Researcher: A helical tyrosine, ringed by antibody side chains, marks this site on a RepB family plasmid replication initiator protein from the Chryseobacterium group.

The target sequence is: MEEKLSFYEFTQLSKEEQYNLAFTLGEFINASEKGNVRFALYKLLNSYVEAVYDSTENKIITLTSFLKSD

The starting antibody Fv is: VH: QVQLQQSGPRLVRPSQTLSLTCAISGDSINRIFIFWSWIRQSPSRGLEWLGRTFFLSSFYNDYAVSVKSRITVNPDTSRNQFTLQLNSVTPEDTALYYCARFDVGIKALDIWGQGTLVTVSS VL: QSALTQPASVSGSPGQSITISCTGTSSDVGGYNRFSWYQQHPDKAPKVLLYEVSKRPSGVSSRFSGSKSGNTASLTISGLQAEDQADYHCSSIDSSGYVVFGGGTKLTVL

Backbone model:
Amino acid sequence: MEEKLSFYEFTQLSKEEQYNLAFTLGEFINASEKGNVRFALYKLLNSYVEAVYDSTENKIITLTSFLKSD
Amino acid sequence: QVQLQQSGPRLVRPSQTLSLTCAISGDSINRIFIFWSWIRQSPSRGLEWLGRTFFLSSFYNDYAVSVKSRITVNPDTSRNQFTLQLNSVTPEDTALYYCARFDVGIKALDIWGQGTLVTVSS
Amino acid sequence: QSALTQPASVSGSPGQSITISCTGTSSDVGGYNRFSWYQQHPDKAPKVLLYEVSKRPSGVSSRFSGSKSGNTASLTISGLQAEDQADYHCSSIDSSGYVVFGGGTKLTVL
Repeated sequence: MEEKLSFYEFTQLSKEEQYNLAFTLGEFINASEKGNVRFALYKLLNSYVEAVYDSTENKIITLTSFLKSD
Repeated sequence: QVQLQQSGPRLVRPSQTLSLTCAISGDSINRIFIFWSWIRQSPSRGLEWLGRTFFLSSFYNDYAVSVKSRITVNPDTSRNQFTLQLNSVTPEDTALYYCARFDVGIKALDIWGQGTLVTVSS
Repeated sequence: QSALTQPASVSGSPGQSITISCTGTSSDVGGYNRFSWYQQHPDKAPKVLLYEVSKRPSGVSSRFSGSKSGNTASLTISGLQAEDQADYHCSSIDSSGYVVFGGGTKLTVL
């Protein structure tokens, strides 16, 4: 695709495709932790993707995309 | 120390199935943020990414378009290994086959198996 | 239809610097800035040399450096040594998140 993937187009992808694109094409920004839960933030084109990960279950809990306007 | 050890037959007849195994030590096949990959190398095509398996909530696979109709990658958590099956091989499938680990943190193939030269001929 | 184009061969003398180019044929491949380089000696598996255009893994000499301009990544080897004689493969990630490779460059040290 010659144009950047839009926020709306990203949100229509399956969970596994969002995972693929965020972790192959996304730019890692930072990570934080709260107990067993880790939060990893990626920038993908003109959007942000946050992966929430349970370290005890070795499992992605959620994958959330958003636009940063603030 | 992470190591990938390959095994499997080196001679395969045309129309048969090529089957290779990659055993993982020092890492786990179901670790997230890792794509477990198969690559081959031939003089005519150079390095060619064939496909991968990865764990999210279960195992998922992606395959290169060029081989998608014939390829299967099977993860095995009990043996901590993954296999390549390539059906209906022809002499054009003769190549040096590698397994490799793709690490999300660097977006590159950072650990490679030793390679297996597979010859397809009668 | 190779997504990445490299020269087939380059050569240099010990102590010189050489540069190997890698050009994406699609803006998706070149525009994602996910270039990596692999060094491969004869009868050995490839070894990651650079990732994310210019970053070196632990144990890789600072004589190896990388850069990118537009859709073209460059690998520069300074202070060329005999042991640098090898094949060099560039790689990137396409718009589907799949790994792609260039055709490879054979470096000869004269």

How do they meet?

Modeller: All the structures and binding effects here are computed, not measured. With each chain numbered sequentially, not by an antibody scheme, that tyrosine is target Tyr19, and VH Phe35, Phe54 and Leu56 lie against it. Further along the helix, target Asn20, Phe23, Thr24 and Leu25 meet loops from VH and VL. CDR-H1 also reaches target strand residues Tyr53, Asn58 and Ile60. Each mutant is ranked against the template, meaning the best design so far.

Researcher: What does VL Ile93Thr do?

Modeller: It is predicted to destabilize the complex greatly. The CDR-L3 isoleucine rests on target Thr24 and Leu25, whereas the mutant cannot be placed reliably. Threonine is smaller and more polar, so it probably covers that patch poorly.

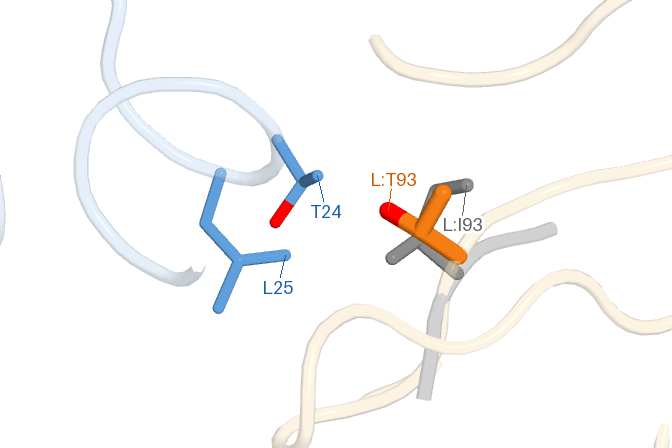
VL Ile93Thr beside target Thr24 and Leu25, with the old side chain gray, the new one orange and target residues blue. In every panel, a dashed line is a polar contact in that particular model; the discussion ignores those that don't recur across predictions.

Researcher: And VH Arg52Thr?

Modeller: Strong destabilization is predicted. This CDR-H2 arginine hydrogen-bonds to target Asn20, and no dependable binding mode emerges with threonine, which is presumably too short to span the gap.

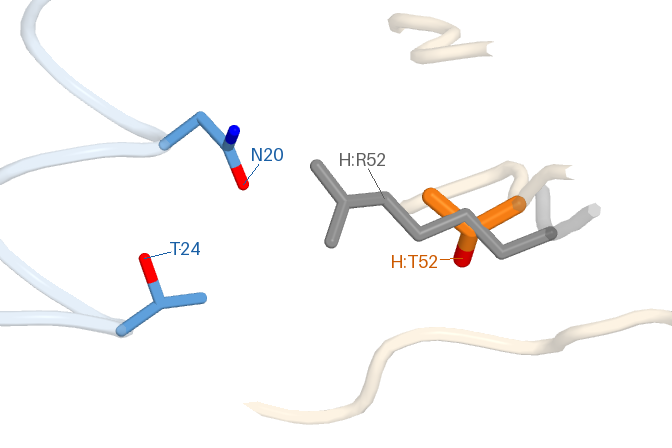
VH Arg52Thr with target Asn20 and Thr24.

Researcher: What about VH Ser57Asp, in the same loop?

Modeller: That mutation is predicted to stabilize the complex, and it enters the template. Serine has no consistent partner, while aspartate forms a salt bridge with target Lys15. Pairing with that positive charge likely explains the gain.

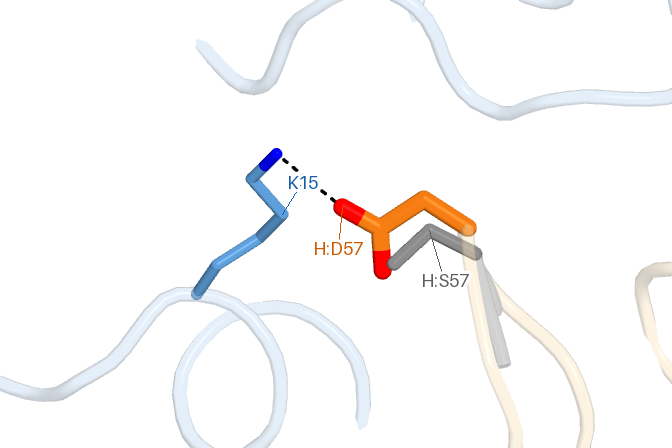
VH Ser57Asp with target Lys15.

Researcher: How does VL Asp94Lys fare?

Modeller: It is predicted to destabilize the complex severely. The CDR-L3 aspartate only grazes target Leu25, and the mutant's placement is uncertain, so the contacts do not explain the effect. Reversing the charge might disturb the loop itself.

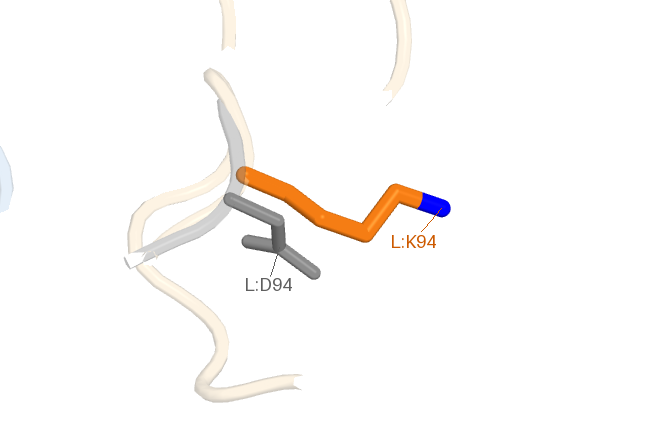
VL Asp94Lys, with no target residue near enough to draw.

Researcher: What happens with VL Asp28Arg?

Modeller: Predicted stability is about the same, so the template stays. The CDR-L1 aspartate sits near the similarly charged target Glu2. Arginine removes that pairing but only brushes the glutamate, and VH Ile32 loses contact with target Asn58.

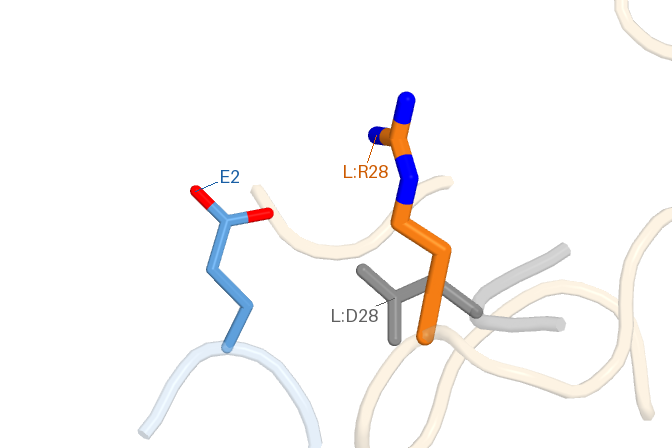
VL Asp28Arg with target Glu2.

Researcher: And lysine there, VL Asp28Lys?

Modeller: It is predicted to leave stability essentially unchanged, and is not kept. Lysine also merely skims target Glu2, suggesting that charge matters little at this edge.

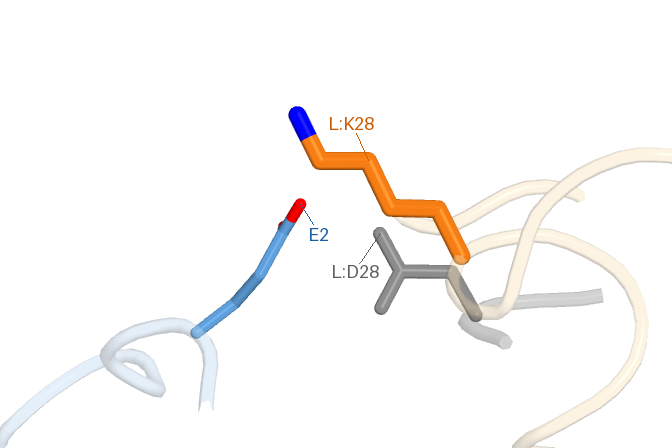
VL Asp28Lys with target Glu2.

Researcher: What does VH Lys107Phe do?

Modeller: The prediction is a large destabilization. This CDR-H3 lysine lies against target Thr24 and hydrogen-bonds to the backbone of target Phe23 and Gly26. The mutant has no trustworthy pose. An amino group suits the exposed carbonyls near a helix end, and phenylalanine's inability to donate those bonds is a likely cause.

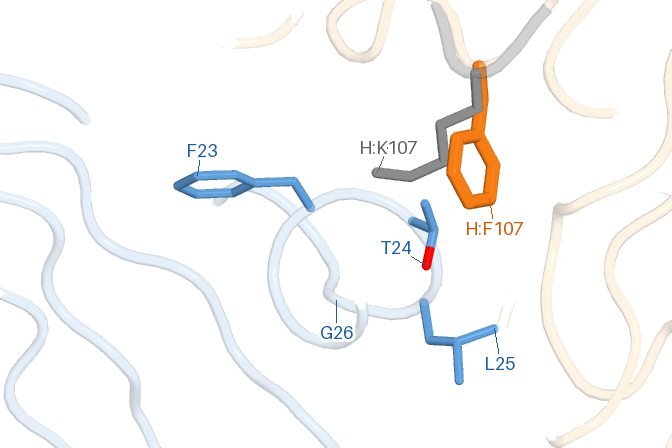
VH Lys107Phe laid onto the template's pose, with target Phe23, Thr24, Leu25 and Gly26.

Researcher: How about VH Ile32Val together with VH Leu56Lys?

Modeller: The pair is predicted to destabilize the complex. In CDR-H1, the shorter valine keeps target Tyr53 but loses Asn58 and Ile60. In CDR-H2, lysine retains leucine's contacts with target Tyr19 and Ile60 and makes a salt bridge to Glu16, but the bridge from VH Asp57 to target Lys15 disappears. A new charge pair may therefore come at another's expense, though neither mutation can be blamed alone.

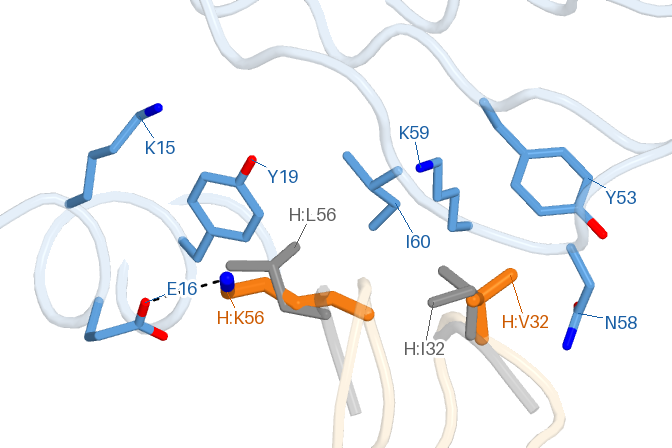
VH Ile32Val and Leu56Lys with target Lys15, Glu16, Tyr19, Tyr53, Asn58 and Ile60.

Researcher: What about VL Gly97Tyr?

Modeller: It is predicted to destabilize the complex sharply. The CDR-L3 glycine lightly touches target Asn20, Leu21 and Thr24, and with tyrosine the binding geometry is unresolved. There is probably no room for a ring so near the helix, or the loop may need glycine's flexibility.

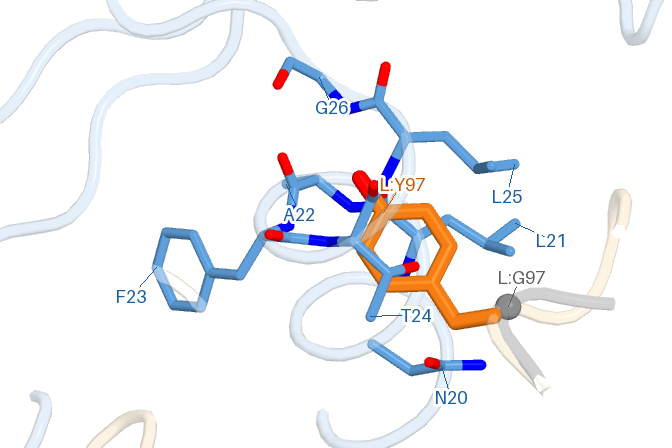
VL Gly97Tyr laid onto the template's pose, with target Asn20 through Gly26.

Researcher: And VL Ser27Lys?

Modeller: No appreciable change in stability is predicted, and serine stays. This CDR-L1 position trades a glancing contact with target Glu2 for one with Met1, apparently gaining little from the target's amino terminus.

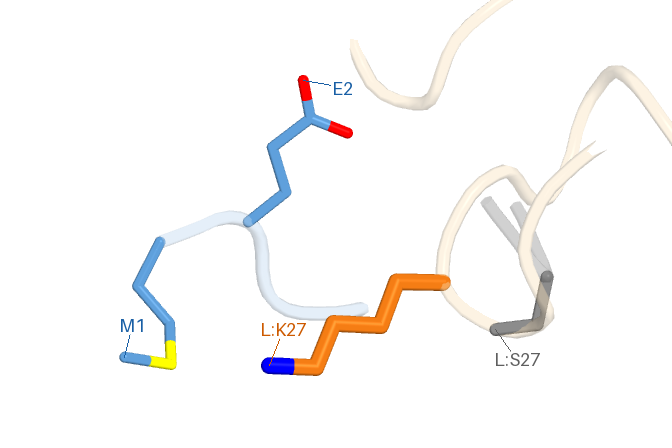
VL Ser27Lys with target Met1 and Glu2.

Researcher: How does VH Asn30Ser compare?

Modeller: It is predicted to stabilize the complex, and joins VH Asp57 in the template. Either residue at this CDR-H1 position makes a backbone hydrogen bond to target Asn58. The differences lie nearby: VH Ile32 gains its own backbone hydrogen bond to that asparagine, and VH Phe33 settles against target Tyr19. The smaller serine may let the loop seat more closely.

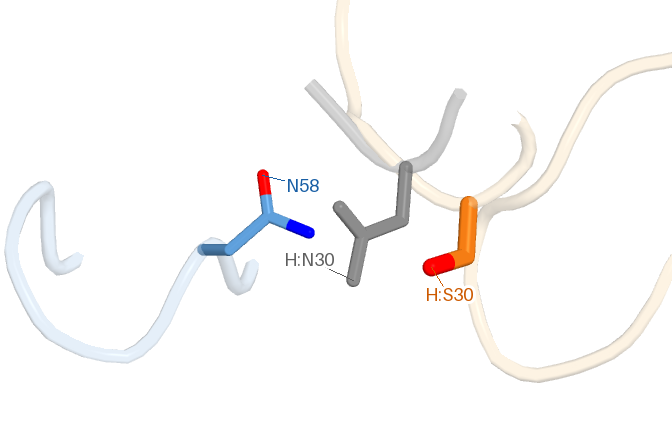
VH Asn30Ser with target Asn58.

Researcher: What of VH Arg31His combined with VH Lys107Tyr?

Modeller: Together they are predicted to destabilize the complex greatly. The CDR-H1 arginine scarcely reaches target Asn58, while the lysine bonds to the target backbone at Phe23 and Gly26. The mutant cannot be positioned with confidence. Losing the lysine is the likelier cause, given the phenylalanine result, but the histidine's share is unknown.

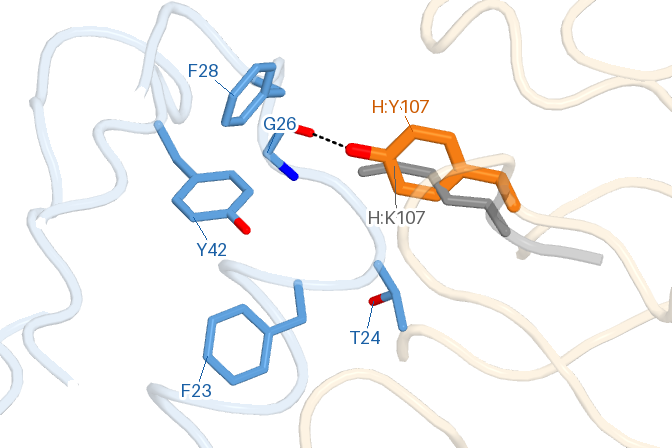
VH Lys107Tyr with target Phe23, Thr24, Gly26, Phe28 and Tyr42.

Researcher: What does VH Phe35Lys do?

Modeller: A much less stable complex is predicted. The CDR-H1 phenylalanine covers target Tyr19 and Thr24, and no reliable arrangement appears with lysine. The mutation probably both removes aromatic packing and buries an unpaired charge.

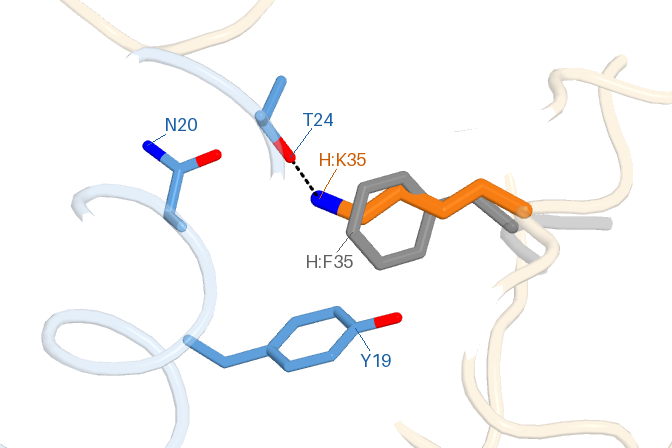
VH Phe35Lys with target Tyr19, Asn20 and Thr24.

Researcher: And VH Lys107Asn with VL Asp28Lys?

Modeller: This mutant is predicted to destabilize the complex severely, and its pose is uncertain. VL Asp28 only grazes target Glu3, and its change to lysine is neutral in an earlier template, which points to the VH mutation. Asparagine can donate hydrogen bonds, but may lack the reach and charge to replace lysine at target Phe23 and Gly26.

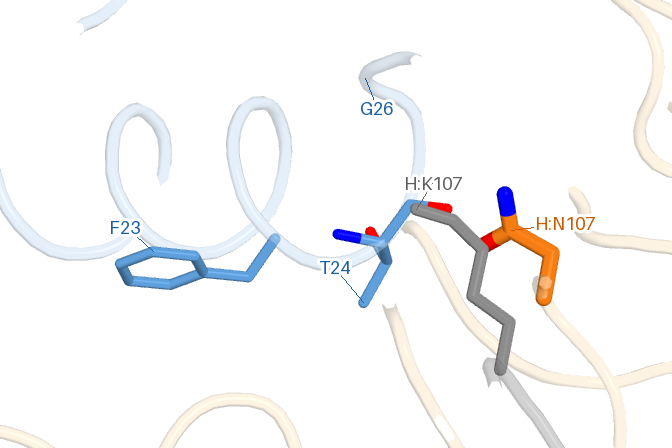
VH Lys107Asn with target Phe23, Thr24 and Gly26.

Researcher: How about VL Ile93Met?

Modeller: Large destabilization is predicted. Isoleucine fits against target Thr24 and Leu25, while methionine yields no convincing placement. Since threonine also fares badly, the position seems to need both isoleucine's branched shape and its nonpolar character.

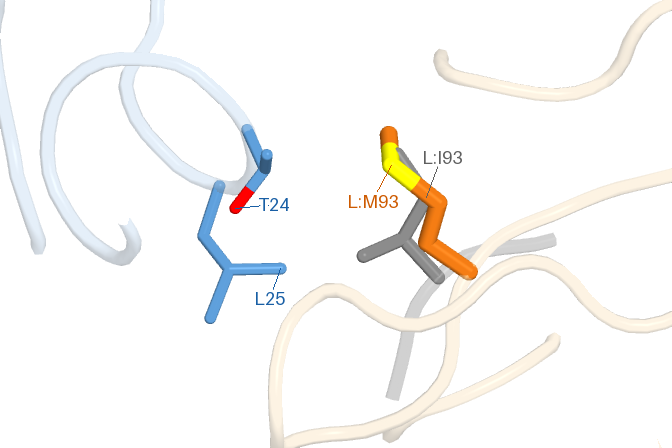
VL Ile93Met with target Thr24 and Leu25.

Researcher: What happens with VL Arg34Tyr?

Modeller: It is predicted to destabilize the complex. In the template, this CDR-L1 arginine only brushes target Thr24 and Leu25. Tyrosine leans on that leucine and hydrogen-bonds to its backbone, but VL Tyr32 loses its contact with target Leu45. The neighbouring loss may outweigh the local gain.

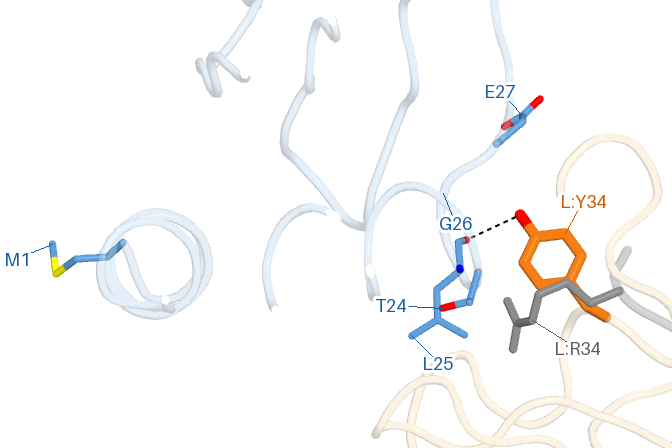
VL Arg34Tyr with target Met1 and Thr24 through Glu27.

Researcher: And VH Leu56Ala with VH Val104Thr?

Modeller: The pair is predicted to stabilize the complex, and both mutations enter the template. Alanine gives up leucine's contacts with target Lys15 and Glu16, keeps Tyr19 and Ile60, and makes a backbone-to-backbone hydrogen bond with Ile60 that the preceding template lacks. In CDR-H3, threonine rests on target Phe23 as valine does.

Elsewhere, VH Phe35 gains target Phe23, VH Phe55 gains target Lys59, and VH Asp57 hydrogen-bonds to target Tyr19, while VH Phe33 lets go of target Tyr19 and Ile60. Less bulk may let CDR-H2 settle closer, but the two mutations' contributions cannot be separated.

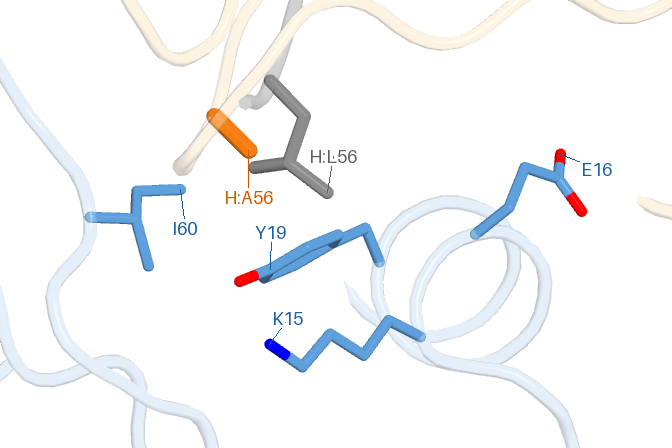
VH Leu56Ala with target Lys15, Glu16, Tyr19 and Ile60.

Researcher: What about VH Ser30Thr with VH Phe54His?

Modeller: They are predicted to destabilize the complex, so the template stands. Threonine loses serine's backbone hydrogen bond to target Asn58, and histidine hardly reaches target Tyr19, where phenylalanine sits snugly. VH Ile32 also loses its bond to that asparagine, and VH Asp57 its contacts with that tyrosine. Branching in CDR-H1, a smaller polar ring in CDR-H2, or both could be responsible.

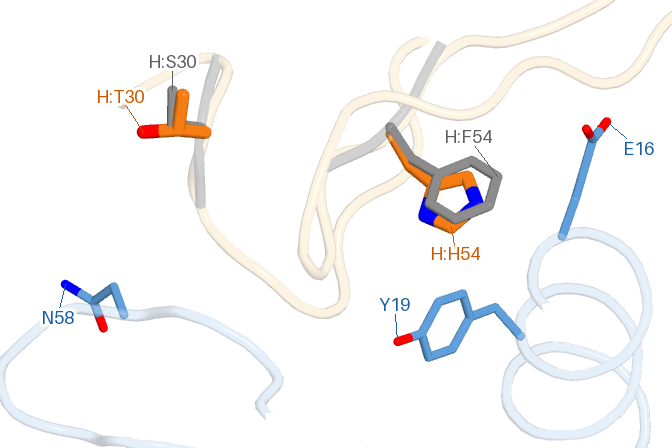
VH Ser30Thr and Phe54His with target Glu16, Tyr19 and Asn58.

Researcher: Which design ranks highest overall?

Modeller: The one carrying VH Asn30Ser, Leu56Ala, Ser57Asp and Val104Thr, with VL unchanged. Its complex is predicted to be far more stable than the starting one, and its interface is modelled with confidence.

Its sequence is: VH: QVQLQQSGPRLVRPSQTLSLTCAISGDSISRIFIFWSWIRQSPSRGLEWLGRTFFADSFYNDYAVSVKSRITVNPDTSRNQFTLQLNSVTPEDTALYYCARFDTGIKALDIWGQGTLVTVSS VL: QSALTQPASVSGSPGQSITISCTGTSSDVGGYNRFSWYQQHPDKAPKVLLYEVSKRPSGVSSRFSGSKSGNTASLTISGLQAEDQADYHCSSIDSSGYVVFGGGTKLTVL

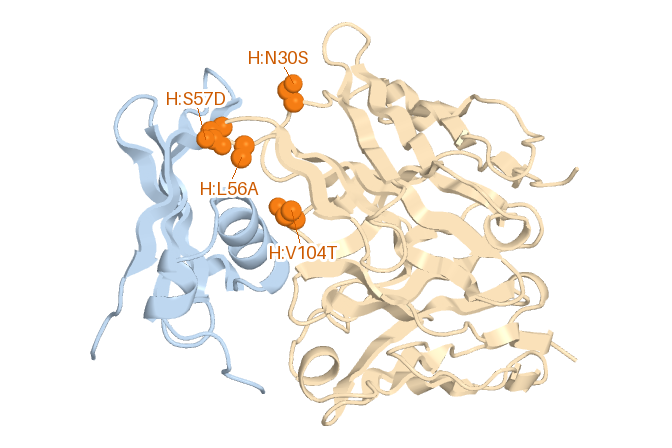
The whole final complex, with the target pale blue, the binder pale orange and side chains that differ from the start as orange spheres.

Researcher: So what does this target want from a binder?

Modeller: The predictions favor nonpolar cover along the helix: phenylalanine at VH 54 against target Tyr19, phenylalanine at VH 35 against target Phe23 and Thr24, and isoleucine at VL 93 against target Leu25. Around these they favor well-placed charged groups, with VH Asp57 meeting target Lys15, VH Arg52 reaching target Asn20, and VH Lys107 bonding to the backbone near the helix end.

On the strands, they favor VH Ile32 for packing, and small residues that make backbone hydrogen bonds: VH Ser30 to target Asn58 and VH Ala56 to target Ile60. The alanine is supported only in company with VH Thr104.

They argue against replacing VH Arg52 or Lys107, putting lysine at VH 35 or VL 94, reshaping VL Ile93, or placing tyrosine at VL 34 or 97. Adding positive charge near the target's amino terminus brings no predicted benefit.